Substitutions in a minibinder against a BrnT family toxin

The target was a bacterial BrnT family toxin: MTFEEATTIFADELSLTYPDPNSPDEARYLIFGQSSANRFLVVVHTERDDKMRIISARRLTSKERRDYEQLR

The starting design was a 94-residue minibinder: PIELLKKSAKIDELSQKLIDIVEKYESGKISGNEALIELFNIFLKASKTRIELEEIAEKSESEEVKETARYLIERANYLMSRIQKAGREVIAAQ

Co-folded model of the target and the binder:
Amino acid sequence: MTFEEATTIFADELSLTYPDPNSPDEARYLIFGQSSANRFLVVVHTERDDKMRIISARRLTSKERRDYEQLR
Amino acid sequence: PIELLKKSAKIDELSQKLIDIVEKYESGKISGNEALIELFNIFLKASKTRIELEEIAEKSESEEVKETARYLIERANYLMSRIQKAGREVIAAQ
């Protein structure tokens, strides 16, 4: 999946954002949502020097998707 | 407290950036892809601000601070909703 597709996830009105508990050295955040291509993604990001940086983006597993759909 | 004033100012700043991004896009000064990147950036900053406010509301012993933080959380939610709507409009126009 492309960087451009990953950025569309924010426009999902049902997207969810969480702090990443596994990031003791820097603040990282997770955003879960559906992309413009109708894929369920998780995007990990951080802010450094006033710039937002995507650390990773991937599709949700089937379990993650089911969990996400219950929360939204 | 000074921390809540800073968060309120950040929400105002991001609200103005949203207006500026939409204006640039509608006037053709930036492309749809450029607009989506800028919207993504301010959405992430608004989300971070909301999370920080949630921590303040949870951890503070002052009911005044908790109430102010909850009010600012609702402002952040509204801003995030507006950013999302702008993003969907840009996506739909492409």

All structures and outcomes here were computed, not measured by experiment.

The first variant changed phenylalanine 43 to leucine, in the binder's second helix, and in silico it looked like a large downgrade. Phe43 had rested against the target's Phe10 and Ile31. With leucine, the model found no reliable arrangement, so there were no new contacts to compare. The smaller side chain may have been a poor stand-in for an aromatic ring on this hydrophobic patch.

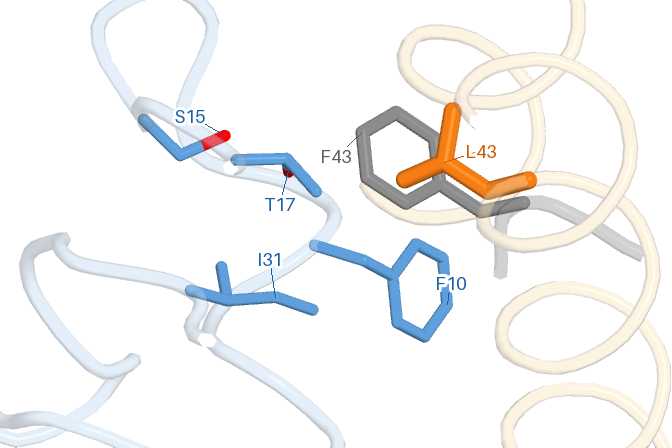
Phenylalanine 43 to leucine near the target's Phe10 and Ile31, with the old side chain in gray, the new one in orange and target residues in blue. These views use one predicted model apiece and draw its polar contacts as dashes; the text counts only contacts that most of the models share.

After changing asparagine 41 to glutamine, also in the second helix, the interface was predicted to be far more stable. Asn41 had simply touched the target's Met52. Gln41 kept that contact and added a hydrogen bond to the Met52 backbone, while the binder's Leu44 gained contact with the target's Ile31. One extra methylene probably let the amide reach the target's strand. This variant became the working design.

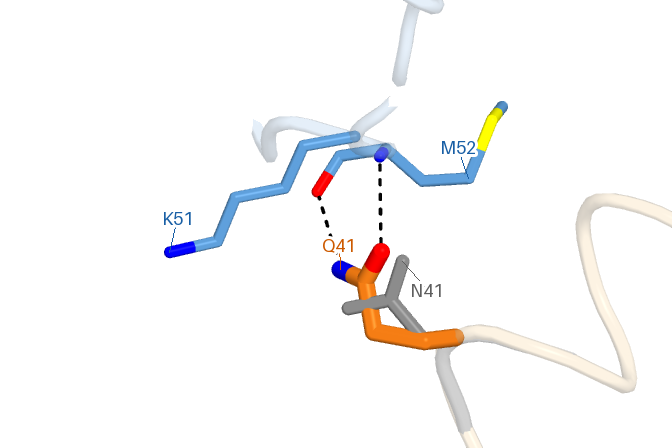
Asparagine 41 to glutamine, with the target's Lys51 and Met52.

The bottom line on lysine 10 to isoleucine, in the first helix, was poorer predicted binding. Lys10 had only grazed the target's Asp50, and isoleucine made no lasting contact. The binder's Lys45 also traded its hydrogen bond to the Asp50 backbone for a salt bridge with the target's Glu47. A positive charge near these acidic residues may have helped even without close contact.

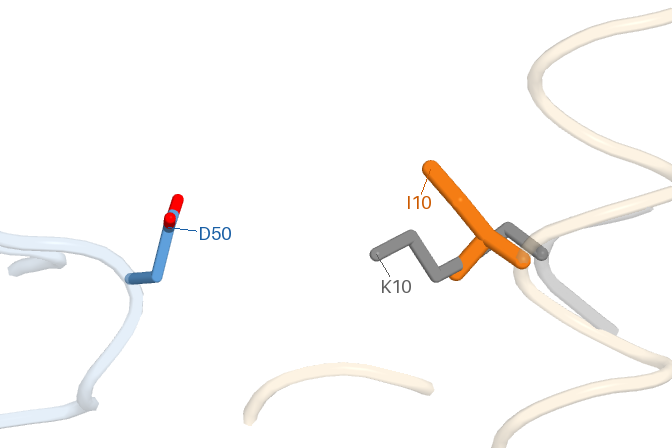
Lysine 10 to isoleucine, with the target's Asp50.

Given leucine 36 to tyrosine, in the second helix, the model expected diminished binding. Leu36 had touched the target's Phe10. Tyrosine also reached Thr7 and Thr8 and hydrogen-bonded to the Thr8 backbone, but the binder's Ile37 and Ile91 lost touch with the target's Phe3 and Ser36, respectively. The larger ring may have won its contacts at the expense of the surrounding fit.

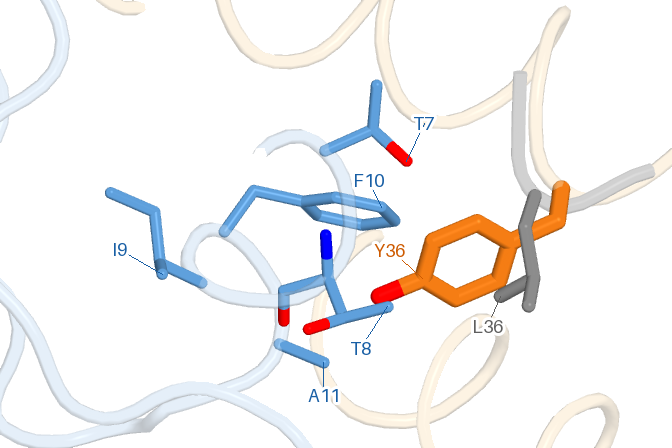
Leucine 36 to tyrosine, with the target's Thr7, Thr8 and Phe10.

Checked in silico, isoleucine 91 to histidine, in the third helix, looked like a major downgrade. Ile91 had sat against the target's Thr8 and Ser36, and histidine kept only Ser36. The binder's Leu36 also came away from the target's Phe10, and its Ile37 from Phe3. A flat, polar ring seemed to suit this spot much less than a branched hydrocarbon.

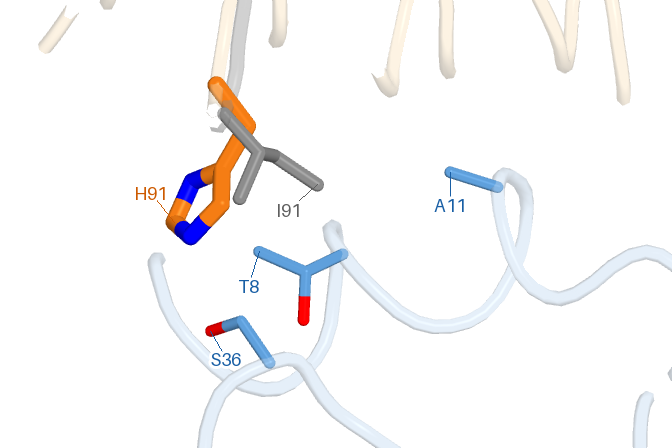
Isoleucine 91 to histidine, with the target's Thr8 and Ser36.

With phenylalanine 43 changed to methionine, the modelled interface was much less stable. Methionine still met the target's Phe10 but missed Ile31, and the binder's Ser47 lost its hydrogen bond to the target's Thr17. Together with the leucine result, this suggested that being hydrophobic was not enough, and that the ring's size and rigid shape mattered.

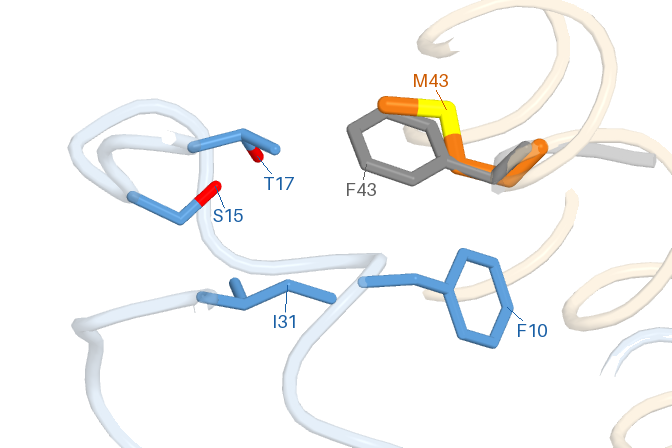
Phenylalanine 43 to methionine, with the target's Phe10, Thr17 and Ile31.

For arginine 88 to valine, in the third helix, the computed verdict was poorer binding. Arg88 had lain against the target's Ala11 and Glu13, forming a hydrogen bond to the Ala11 backbone and a salt bridge with Glu13. Short, uncharged valine kept only the packing against Ala11, so the lost polar interactions were the likely cost.

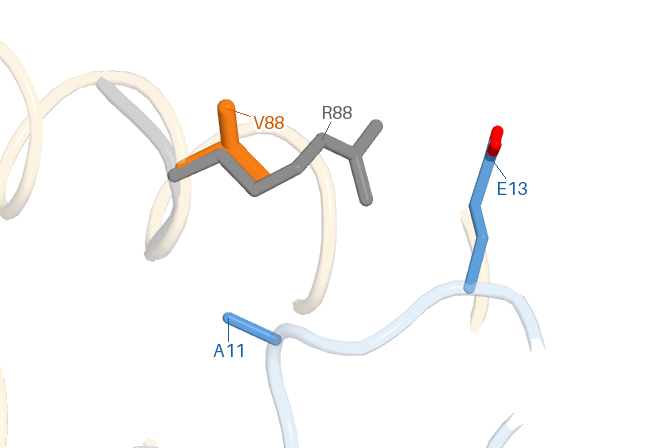
Arginine 88 to valine, with the target's Ala11 and Glu13.

From glutamine 84 to tyrosine, one turn back along that helix, the model expected sharply diminished binding. Gln84 had touched the target's Ala11 and hydrogen-bonded to Ser15 and to the backbones of Phe10 and Asp12. The tyrosine variant could not be placed with confidence. An amide can donate and accept hydrogen bonds in several directions, which a bulky phenol probably could not match in the same space.

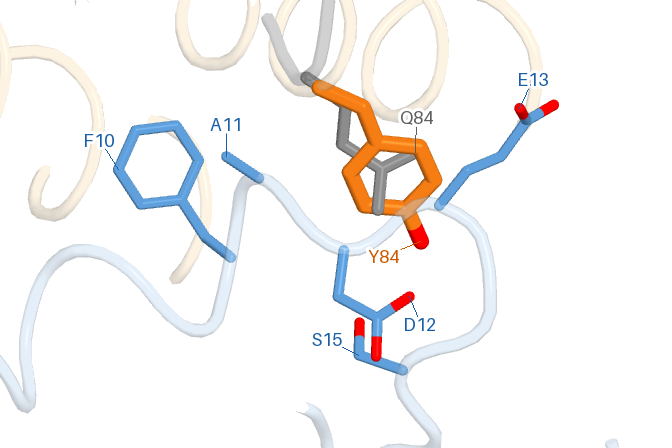
Glutamine 84 to tyrosine, with the target's Phe10, Ala11, Asp12 and Ser15.

In silico, arginine 88 to lysine looked like a wash. Lysine still lay against the target's Ala11 and Glu13 and kept the salt bridge, though the backbone hydrogen bond disappeared. Set beside valine, this suggested that a long, positive side chain reaching Glu13 mattered more than that hydrogen bond. The working design kept its arginine.

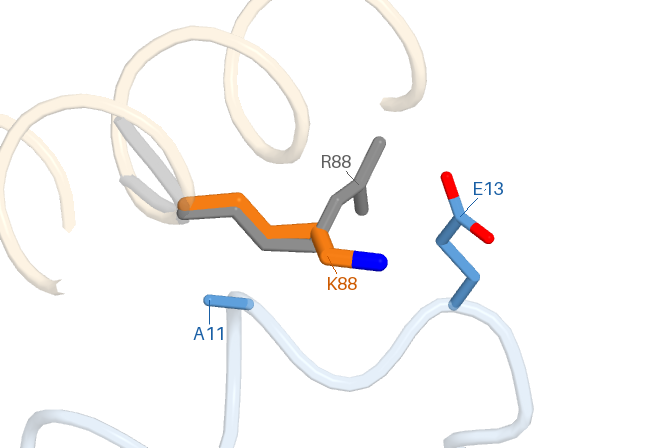
Arginine 88 to lysine, with the target's Ala11 and Glu13.

After the substitution of leucine 44 to serine, in the second helix, the predicted interface was more stable. Leu44 had touched the target's Ile31, His45 and Met52. Serine stayed against Met52 and formed a hydrogen bond with His45, and the binder's Phe40 gained contact with both. The small hydroxyl side chain may have given the histidine a partner while making room for that ring. There were losses too, including the contact of the binder's Phe43 with Ile31 and the hydrogen bond from its Ser47 to the target's Thr17. Ser44 joined Gln41 in the working design.

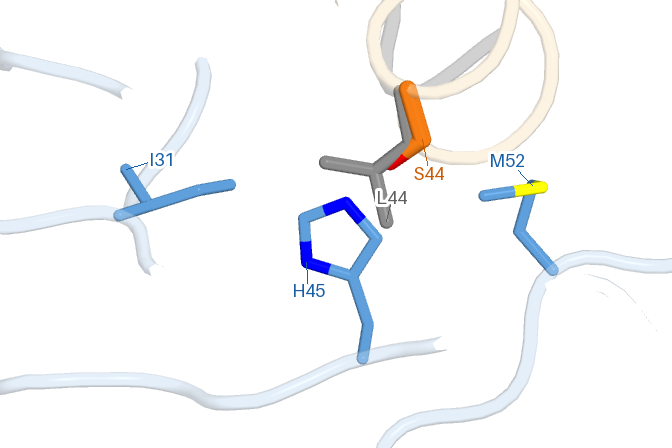
Leucine 44 to serine, with the target's Ile31, His45 and Met52.

The upshot of glycine 87 to isoleucine, in the third helix, was far poorer predicted binding. Gly87 had only brushed the target's Phe10 and Ala11, and isoleucine left the model without a dependable fit. Glycine's lack of a side chain may have been what let the helix approach so closely, so sparse contact need not mean spare room.

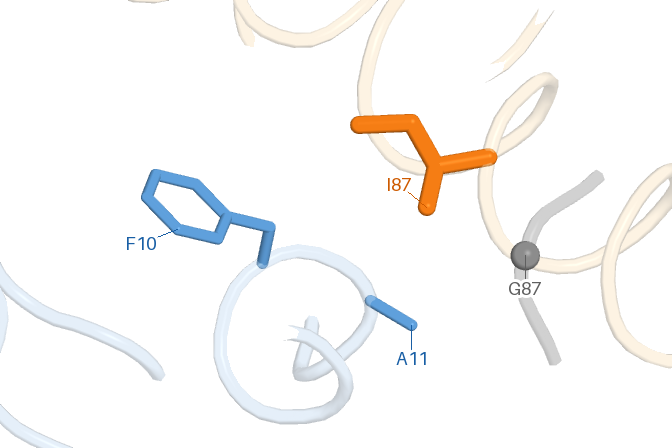
Glycine 87 to isoleucine, with the target's Phe10 and Ala11.

Given lysine 48 to tryptophan, in the second helix, the model expected greatly weakened binding. Both side chains leaned on the target's Tyr29, but only lysine could form a salt bridge with Glu47. The binder's Lys45 took over that pairing, yet its Ser44 lost hold of the target's His45 and Met52. The missing charge and the added bulk may both have contributed.

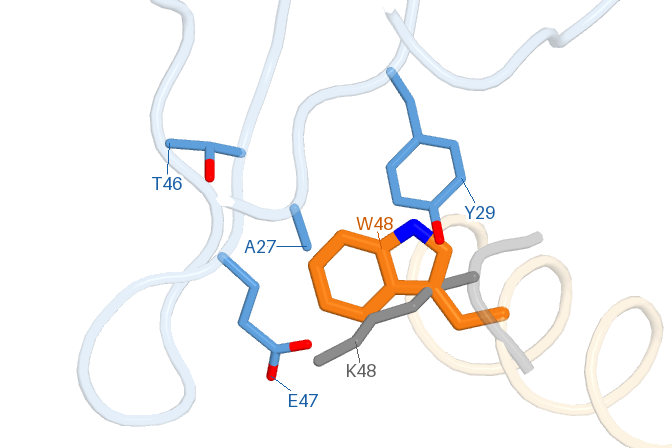
Lysine 48 to tryptophan, with the target's Tyr29 and Glu47.

Checked computationally, phenylalanine 43 to glutamate looked like a severe downgrade. Glutamate still touched the target's Phe10, but the binder's Gln84 lost its hydrogen bonds to the target's Asp12 and Ser15. Burying a carboxylate against a hydrophobic surface is generally costly, and here it seemed to unsettle the neighboring polar contacts as well.

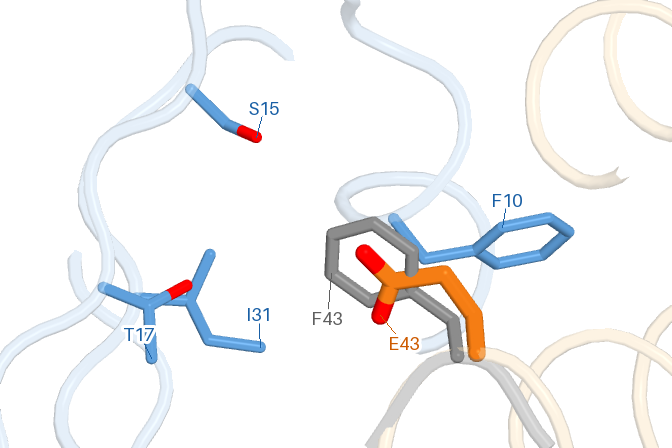
Phenylalanine 43 to glutamate, with the target's Phe10 and Ser15.

With isoleucine 91 changed to tyrosine, the interface was predicted to be less stable. Tyrosine kept the contacts with the target's Thr8 and Ser36, so the local contacts did not explain the result. Farther away, the binder's Ser44 and Lys45 slipped off the target's Met52. As with histidine, a ring here may have shifted how the binder sat.

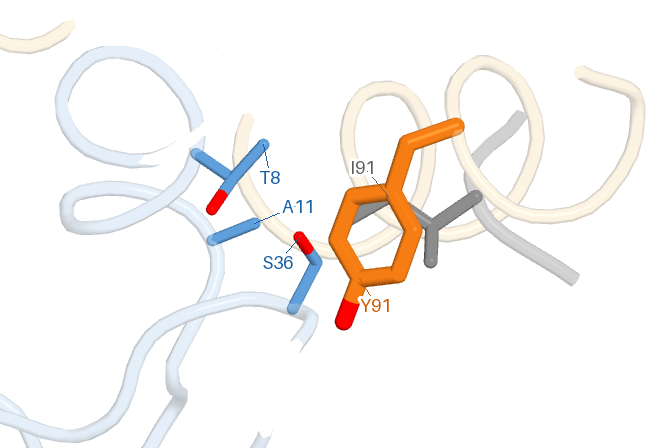
Isoleucine 91 to tyrosine, with the target's Thr8 and Ser36.

The bottom line on isoleucine 51 to tyrosine, in the second helix, was weaker computed binding. Ile51 had spanned the target's Pro19 and Tyr29, whereas tyrosine reached only Pro19. The binder's Gln41 also lost its hydrogen bond to the target's Met52. New contacts at the other end of the helix, including one from the binder's Asn33 to the target's Glu4, apparently did not compensate.

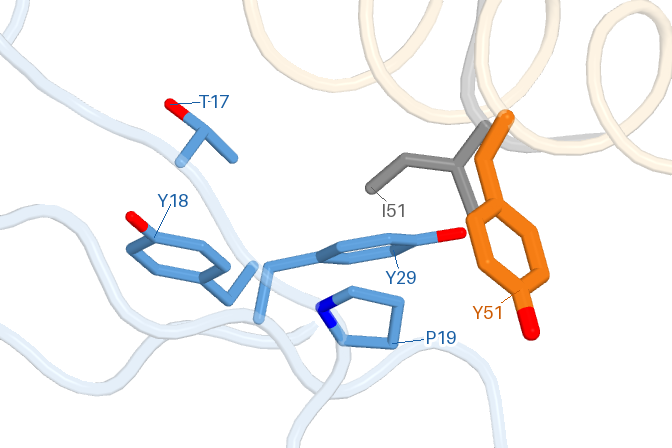
Isoleucine 51 to tyrosine, with the target's Pro19 and Tyr29.

For phenylalanine 43 to glycine, the model expected much diminished binding. Without a side chain, the position no longer held the target's Phe10 or any other residue steadily, and the binder's Gln84 lost its hydrogen bond to the target's Ser15. Glycine probably left a gap in the hydrophobic packing and may also have loosened the helix.

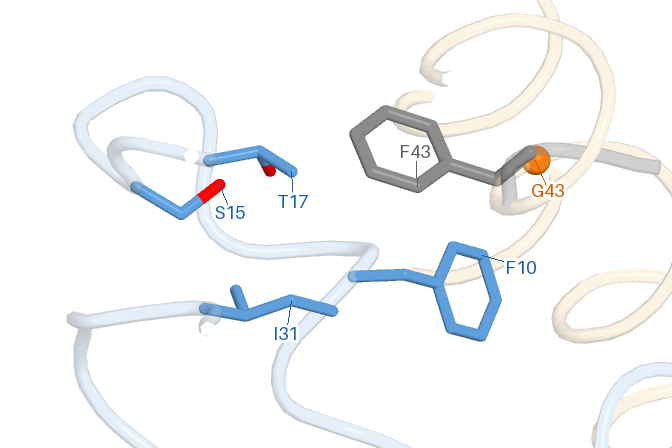
Phenylalanine 43 to glycine, with the target's Phe10 and Ser15.

The best design overall carried two substitutions, asparagine 41 to glutamine and leucine 44 to serine. It was predicted to bind far better than the starting design, with moderate confidence in its modelled interface.

Its sequence was: PIELLKKSAKIDELSQKLIDIVEKYESGKISGNEALIELFQIFSKASKTRIELEEIAEKSESEEVKETARYLIERANYLMSRIQKAGREVIAAQ

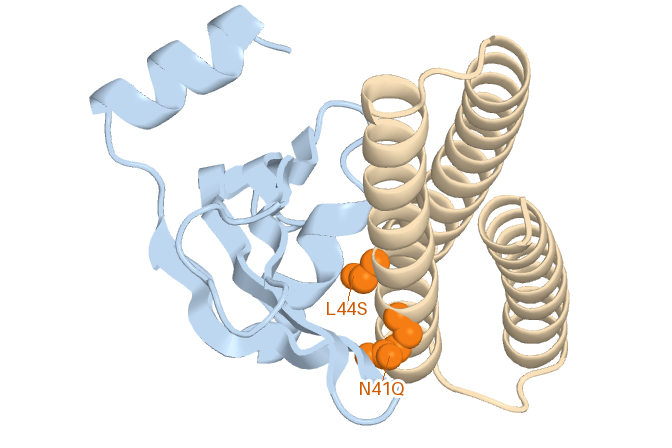
The whole final complex, with the target in pale blue, the binder in pale orange, and the substituted Gln41 and Ser44 side chains as orange spheres.

Against this target, the predictions favored a hydrophobic cluster bordered by well-placed polar groups. The binder's Leu36, Leu39, Phe40, Phe43 and Ile83 gathered around the target's Phe10, and position 43 strongly preferred phenylalanine to every replacement tried. Along the target's strands, the favored binder residues were a glutamine at 41, long enough to reach the Met52 backbone, and a small serine at 44 to hydrogen-bond with His45. The binder's Gln84 supplied an amide for the target's stretch from Phe10 to Ser15.

The predictions also favored positive charges facing the target's acidic residues: lysine at 48 for Glu47, arginine or lysine at 88 for Glu13, and perhaps lysine at 10 near Asp50. They preferred aliphatic side chains at binder positions 36, 51 and 91, and glycine at 87. They weighed against removing those charges, placing an acid against the target's Phe10, adding bulk at 87, or introducing rings at 36, 48, 51, 84 or 91, even when a ring made new contacts.